The target is an ASCH domain-containing protein from Bacteroidota: MNKVIVVSIKPEFANKIFDGSKRIELRKASPTVNPGDLMIVYSTSPVMAIIGVCKIQEVIKSSPKEIWEKHSDVLGIDEVRFNDYYSRSNFAVGIVIENSRRLRSNIPLGKIREQFPKFTPPQTFKYFSREWVSNSLTQA

The starting minibinder is: DEESISSAEEAEEERRENLAFLRLLAKALRVLAANIRALEARGETDSEEYAFFKLVYKVLKTIYDERLEKLEKQEAALRQ

Co-folded model of the target and the binder:
Amino acid sequence: MNKVIVVSIKPEFANKIFDGSKRIELRKASPTVNPGDLMIVYSTSPVMAIIGVCKIQEVIKSSPKEIWEKHSDVLGIDEVRFNDYYSRSNFAVGIVIENSRRLRSNIPLGKIREQFPKFTPPQTFKYFSREWVSNSLTQA
Amino acid sequence: DEESISSAEEAEEERRENLAFLRLLAKALRVLAANIRALEARGETDSEEYAFFKLVYKVLKTIYDERLEKLEKQEAALRQ
């Protein structure tokens, strides 16, 4: 079984994942994931809720220029904002997404904390993998 | 309506994709259930790890049930 990760994404971009216009989630650091892993999307303030799940098709790493040239139509962001995001970065990371499935009803953070008071939305990534079942590992 | 074969092909492809995704979710749910049971057997239910597994299970189970319901309605419609 592949991993399940929880990823925090700003509402504008999270909505674009589930309407299909954004097929690549942009990051500055590469997650430890493989094709077929699942990504649970937490939409940040003001939504503050889990809104759906998608499947990771692949992770691409290249220069920001190369990602823009090849993929600009599915990044869900205009060129000015894209360049701002990567203005001090030599690498861009793209999590290529498929099979996005939006929850019928969002799961708000307040509702999550009713059952899981210690839950904190991830700043980068939060992982579940088979390794956690078999090895109680202290690192991903 | 001039195009019926293409629409039927699109519907069947969507059905296959939904079924494949349900299989992926079912595998994830089984692994999560094993993790949760192991932690409960060890009495480790106060950990952040346990809370995370329970949350992920709830999210994936909800999506699974919603998509299974959709597939069952599609199959019922095809058997008319």

All structures and effects described here come from computation rather than experiment.

Round one mutates the binder's isoleucine 63 to glutamine and glutamate 66 to aspartate, and the variant is predicted to bind much more weakly. Ile63 originally rests against the target's Val53, Arg101 and Leu103, while Glu66 hydrogen-bonds to the backbone of target Arg104. No reliable pose emerges, so the new contacts are unknown. The starting design remains the template.

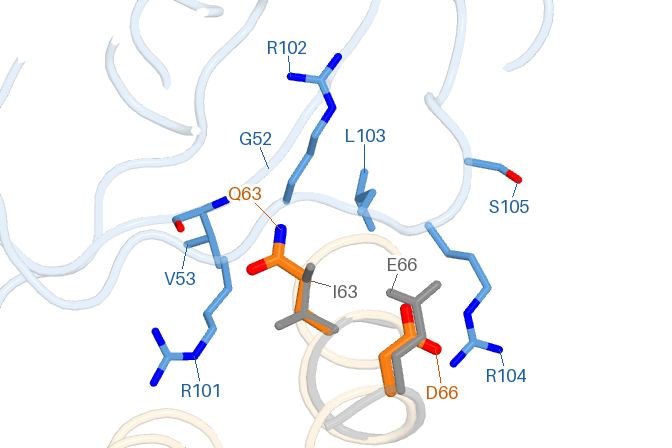
Isoleucine 63 to glutamine and glutamate 66 to aspartate near target Val53, Arg101, Leu103 and Arg104, with old side chains gray, new ones orange and target residues blue. Each close-up shows one of several predicted models, with close polar atoms joined by dashes; the text counts only contacts that most of the models share.

Round two pairs alanine 28 to histidine with glutamate 66 to aspartate, and is predicted to stabilize the complex. Where the small alanine on the first helix only grazes the target, histidine reaches its Asn2, Asp37 and Leu38 and hydrogen-bonds to its Gly36 backbone. Asp66, on the second helix, trades a backbone hydrogen bond for a salt bridge with target Arg104. Either could help, and this becomes the template.

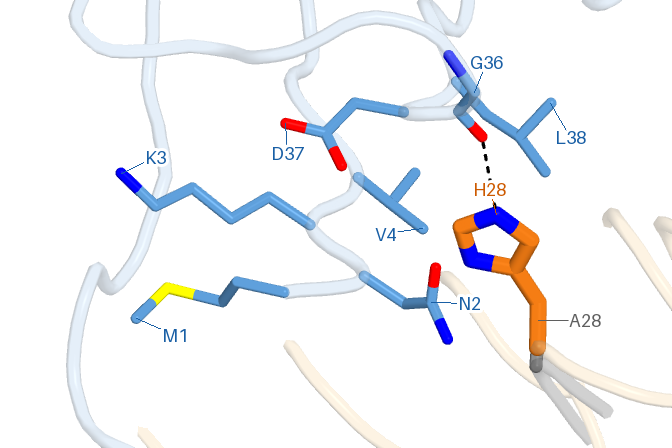
Alanine 28 to histidine beside target Asn2, Gly36, Asp37 and Leu38.

Next come glutamate 48 to aspartate and valine 56 to leucine, and the binder is predicted to bind more weakly. The shorter acid loses its salt bridge to target Lys126 and its contact with target Phe128. Leucine keeps the target's Val4 but loses Ile40, suggesting that a larger side chain need not fit better. Both are dropped.

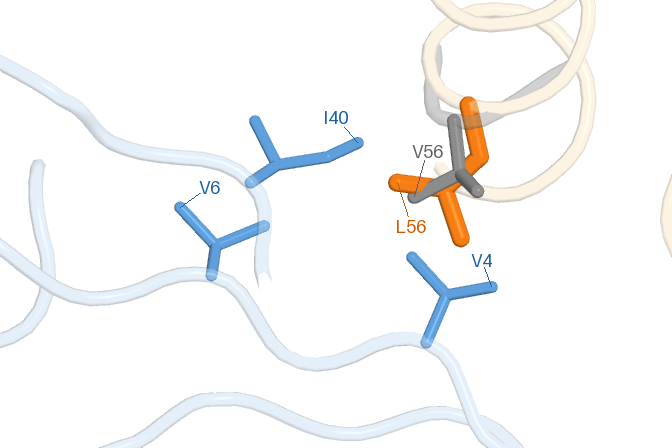
Valine 56 to leucine beside target Val4, Val6 and Ile40.

Phenylalanine 21 to arginine, together with arginine 67 to lysine, is predicted to destabilize the complex severely, leaving no dependable pose. In the template, Phe21 lies against the target's Val53, Asn99 and Arg101, and binder Arg67 also touches Arg101 despite their like charges. Replacing the ring with another positive charge may be unwelcome there.

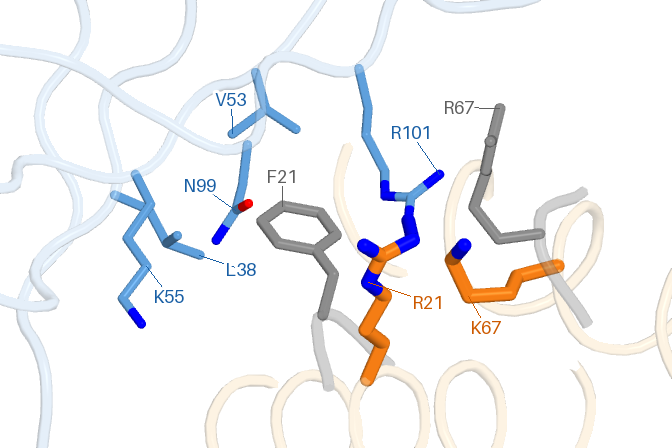
Phenylalanine 21 to arginine and arginine 67 to lysine near target Val53, Asn99 and Arg101.

Round five combines phenylalanine 21 to tyrosine, leucine 25 to phenylalanine, phenylalanine 53 to tyrosine and arginine 67 to lysine. This too is predicted to bind far more weakly, with no trustworthy pose. Template Leu25 skims target Leu38, and Phe53 meets target Phe128. Keeping a ring at 21 does not rescue this combination, but both rounds share Lys67, so we cannot separate the causes.

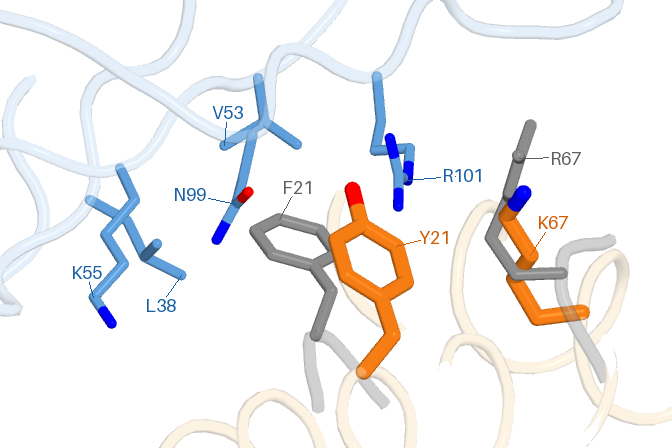
Phenylalanine 21 to tyrosine and arginine 67 to lysine near target Val53, Asn99 and Arg101.

With asparagine 18 to glutamine and glutamate 49 to alanine, predicted binding is essentially unchanged. Position 18 gives up only a faint contact with target Arg101, and alanine touches target Phe128 as glutamate does, so the charge at 49 seems dispensable. The template stays.

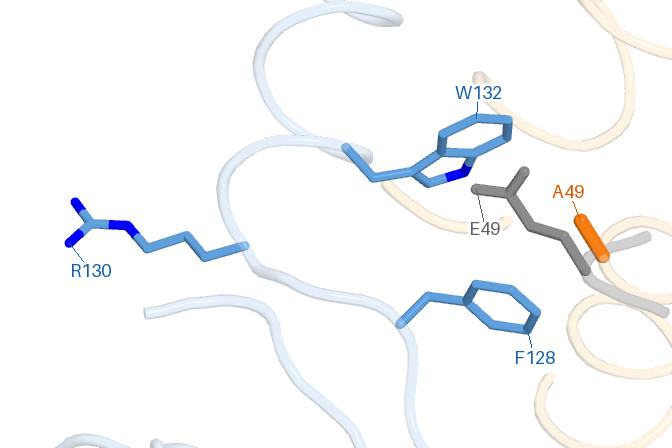
Glutamate 49 to alanine near target Phe128, Arg130 and Trp132.

Asparagine 35 to glutamine and aspartate 66 to asparagine are predicted to destabilize the complex. Position 35 remains marginal, brushing target Arg130 instead of Val133. Neutral Asn66 still touches target Arg104 but cannot form the salt bridge. That may contribute, although the binder's Phe52, Lys54 and Leu55 also lose contacts.

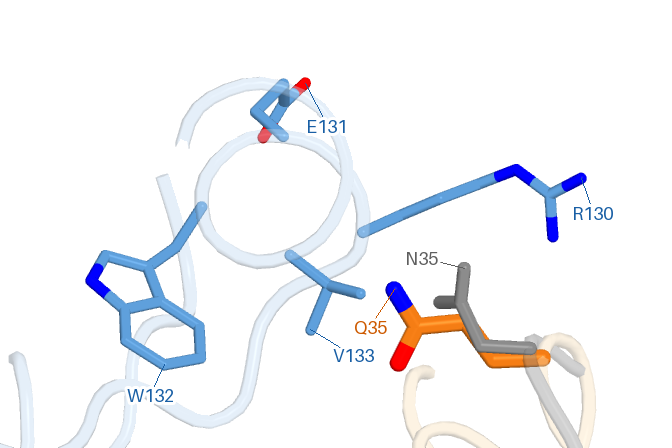
Asparagine 35 to glutamine near target Arg130 and Val133.

Round eight brings asparagine 35 to isoleucine, alanine 38 to methionine, aspartate 46 to glycine and isoleucine 63 to glutamine, and is predicted to bind about as tightly as the template. Ile35 and Met38 reach the target's helix at Val133, Ser136 and Leu137, and Gln63 hydrogen-bonds to its Arg101 backbone. Meanwhile, Gly46 forfeits a salt bridge to target Lys118, and binder His28 loses its hydrogen bond. Gains and losses may cancel, and nothing is carried forward.

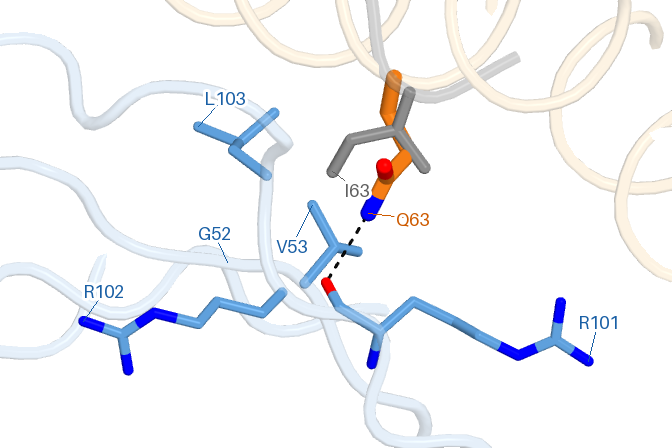
Isoleucine 63 to glutamine beside target Val53, Arg101 and Leu103.

Mutating leucine 60 to lysine and arginine 67 to phenylalanine is predicted to destabilize the complex greatly, and no pose can be trusted. Template Leu60 sits on the target's Leu38, Ile40 and Val53, a greasy patch where burying a charge would probably be costly. The swap at 67, beside target Arg101, may matter too.

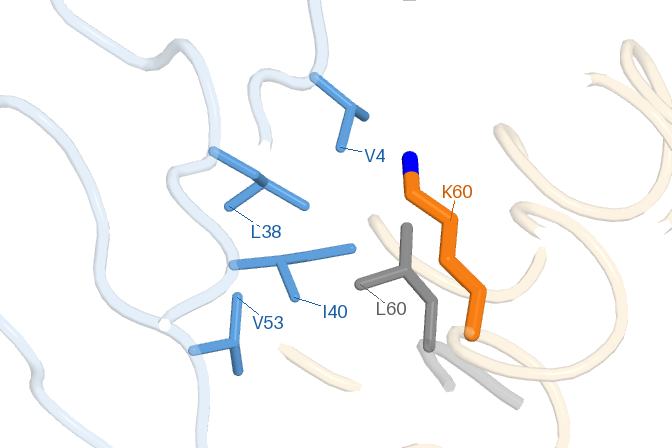
Leucine 60 to lysine among target Val4, Leu38, Ile40 and Val53.

For asparagine 35 to aspartate with leucine 60 to methionine, the binder is again predicted to bind much more weakly, without a credible pose. Methionine is hydrophobic, so this patch may also care about shape. Alternatively, a charge near target Val133 may be the problem.

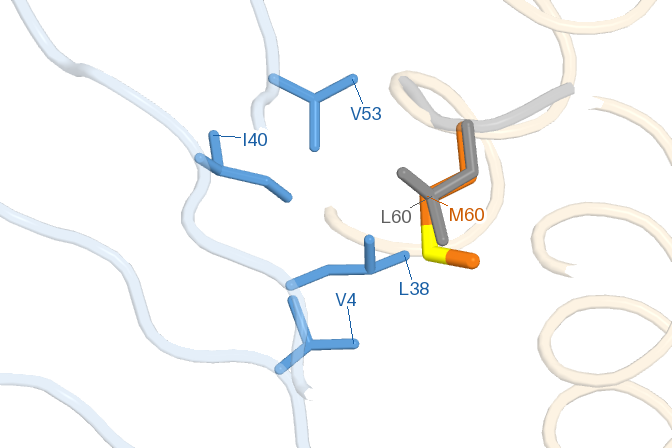
Leucine 60 to methionine among target Val4, Leu38, Ile40 and Val53.

Round eleven takes alanine 51 to valine, phenylalanine 53 to aspartate, leucine 60 to isoleucine and aspartate 66 to methionine. The set is predicted to destabilize the complex. Val51 keeps target Phe116, but Asp53 hardly reaches target Phe128. Ile60 retains the target's Leu38 and exchanges Ile40 and Val53 for Val4, while Met66 replaces the salt bridge with packing on target Leu103 and Arg104. Several losses could be responsible, and the template stands.

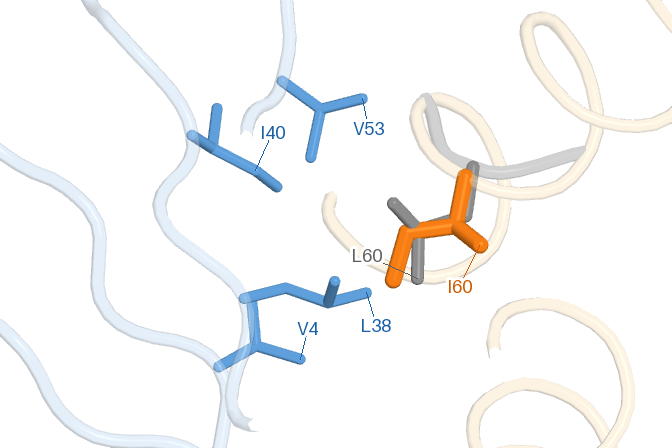
Leucine 60 to isoleucine among target Val4, Leu38, Ile40 and Val53.

Now histidine 28 to arginine, valine 31 to lysine, asparagine 35 to lysine and aspartate 66 to glutamate leave predicted stability about where it is. The pose shifts, yet Arg28 preserves the hydrogen bond to the target's Gly36 backbone, and Glu66 bonds to its Arg104 backbone. The lysines give up only glancing contacts. These substitutes appear adequate, but are not adopted.

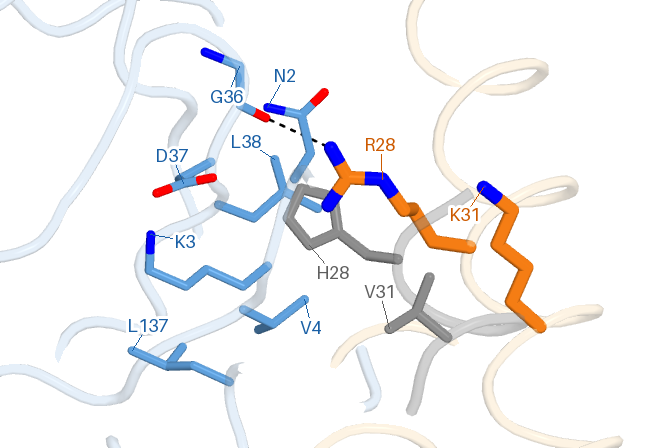
Histidine 28 to arginine and valine 31 to lysine near target Asn2, Gly36, Leu38 and Leu137.

Round thirteen tries glutamate 48 to arginine, glutamate 49 to lysine, phenylalanine 52 to tryptophan and lysine 58 to leucine, with no real change in predicted affinity. The charge reversals lose target Lys126 and Phe128. Trp52 keeps the target's Val6 but exchanges Lys126, Tyr127 and Phe128 for Phe116 and Phe119. Leu58 swaps a hydrogen bond with target Gln115 for contact with Ile107. New hydrophobic packing may offset the losses, and we keep the template.

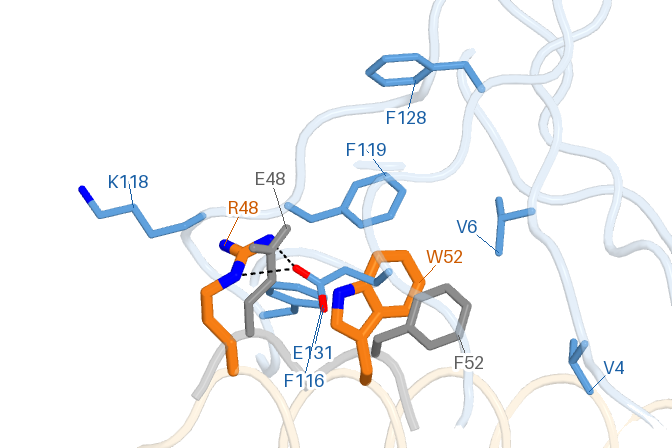
Phenylalanine 52 to tryptophan and glutamate 48 to arginine near target Val6, Phe116, Phe119 and Phe128.

Asparagine 35 to serine, glutamate 44 to methionine, isoleucine 63 to glutamine and lysine 73 to glutamate give a variant predicted to bind more tightly. Little Ser35 settles against target Phe128 and Val133, and the binder's Val31 and Leu32 also reach Phe128. Met44 brings a previously idle loop position onto target Ser136 and Ala140. Gln63 keeps the target's Val53 and Leu103 while hydrogen-bonding to its Arg101 backbone. Glu73, unlike the lysine, forms a salt bridge with target Arg104, as Asp66 loses its own. All four enter the template, though none can be credited alone.

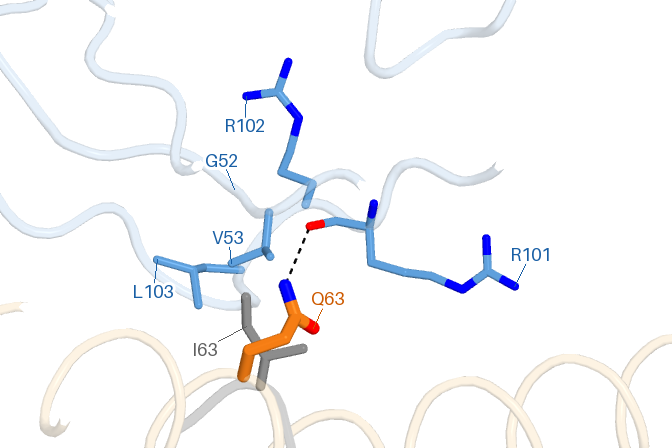
Isoleucine 63 to glutamine beside target Val53, Arg101 and Leu103.

On this template, lysine 54 to arginine and threonine 62 to lysine are predicted to destabilize the complex sharply. The binder adopts a different pose, in which position 54 leaves target Phe116 and position 62 leaves target Leu103. A long, charged side chain may fit poorly in threonine's place.

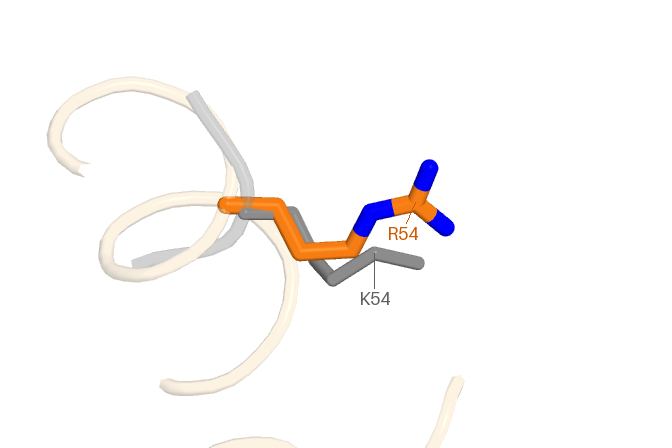
Close-up of lysine 54 to arginine.

Then come methionine 44 to tyrosine, glutamate 49 to phenylalanine, phenylalanine 52 to leucine and lysine 54 to histidine, and the binder is predicted to bind far more weakly. In a shifted pose, Tyr44 lets go of the target, and His54 moves from target Phe116 to Gln115. Phe49 adds target Phe128, but Leu52 trades the target's Val6, Phe119, Lys126 and Tyr127 for Ile50 and Phe128. Losing the ring at 52 is one plausible cause. The template is retained.

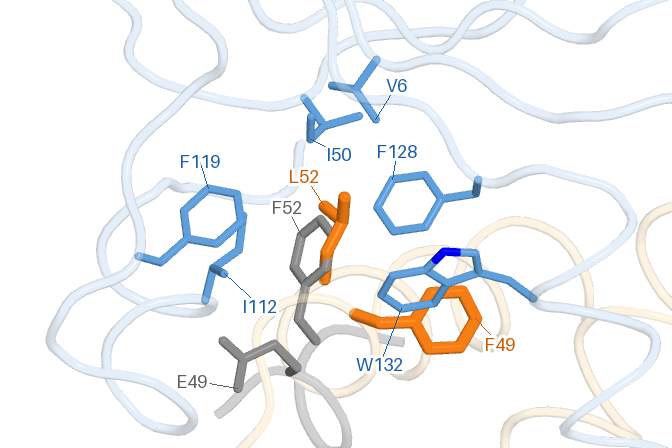
Phenylalanine 52 to leucine and glutamate 49 to phenylalanine near target Val6, Ile50, Phe119, Phe128 and Trp132.

Glutamate 48 to aspartate with threonine 62 to lysine is predicted to destabilize the complex strongly, and yields no reliable pose. Template Glu48 only brushes target Lys118, so suspicion falls again on Lys62 beside target Leu103, although Asp48 also appears in an earlier setback.

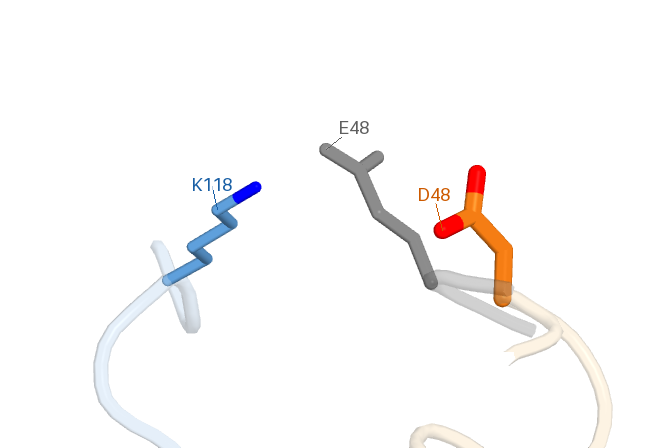
Glutamate 48 to aspartate near target Lys118.

The best design overall comes from round fourteen. It carries His28, Ser35, Met44, Gln63, Asp66 and Glu73, and is predicted to bind much more tightly than the start, with a confidently modelled interface: DEESISSAEEAEEERRENLAFLRLLAKHLRVLAASIRALEARGMTDSEEYAFFKLVYKVLKTQYDDRLEKLEEQEAALRQ

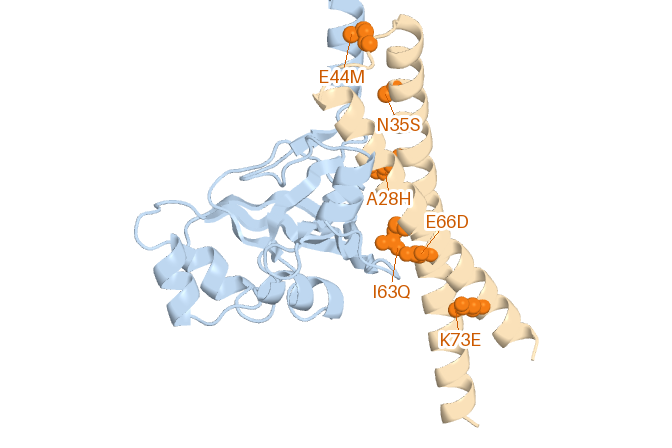
The final complex, with the target pale blue, the binder pale orange and side chains that differ from the start as orange spheres.

So what do the predictions favor? At the center, they favor aliphatic binder residues, Leu55, Val56, Val59 and Leu60, over a hydrophobic surface including the target's Val4, Leu38, Ile40, Ile50, Val53 and Ile112. Around these, they favor aromatic rings at binder positions 21, 52 and 53, with the latter two among the target's own aromatics.

At the edges, the preferred design hydrogen-bonds to the target's backbone, from histidine at 28 (arginine also manages this) and glutamine at 63. It surrounds target Arg104 with acids at 66, 69 and 73, and meets the target's last helix with a small serine at 35 and methionine at 44.

The predictions argue against replacing the binder's Phe21, Leu60 or Arg67, putting lysine at 62, shortening Glu48 or removing the acid at 66. Because mutations always arrive in groups, these are cautions rather than isolated effects. Context matters too: Gln63 with Asp66 yields no reliable pose on the starting design, yet both belong to the best one.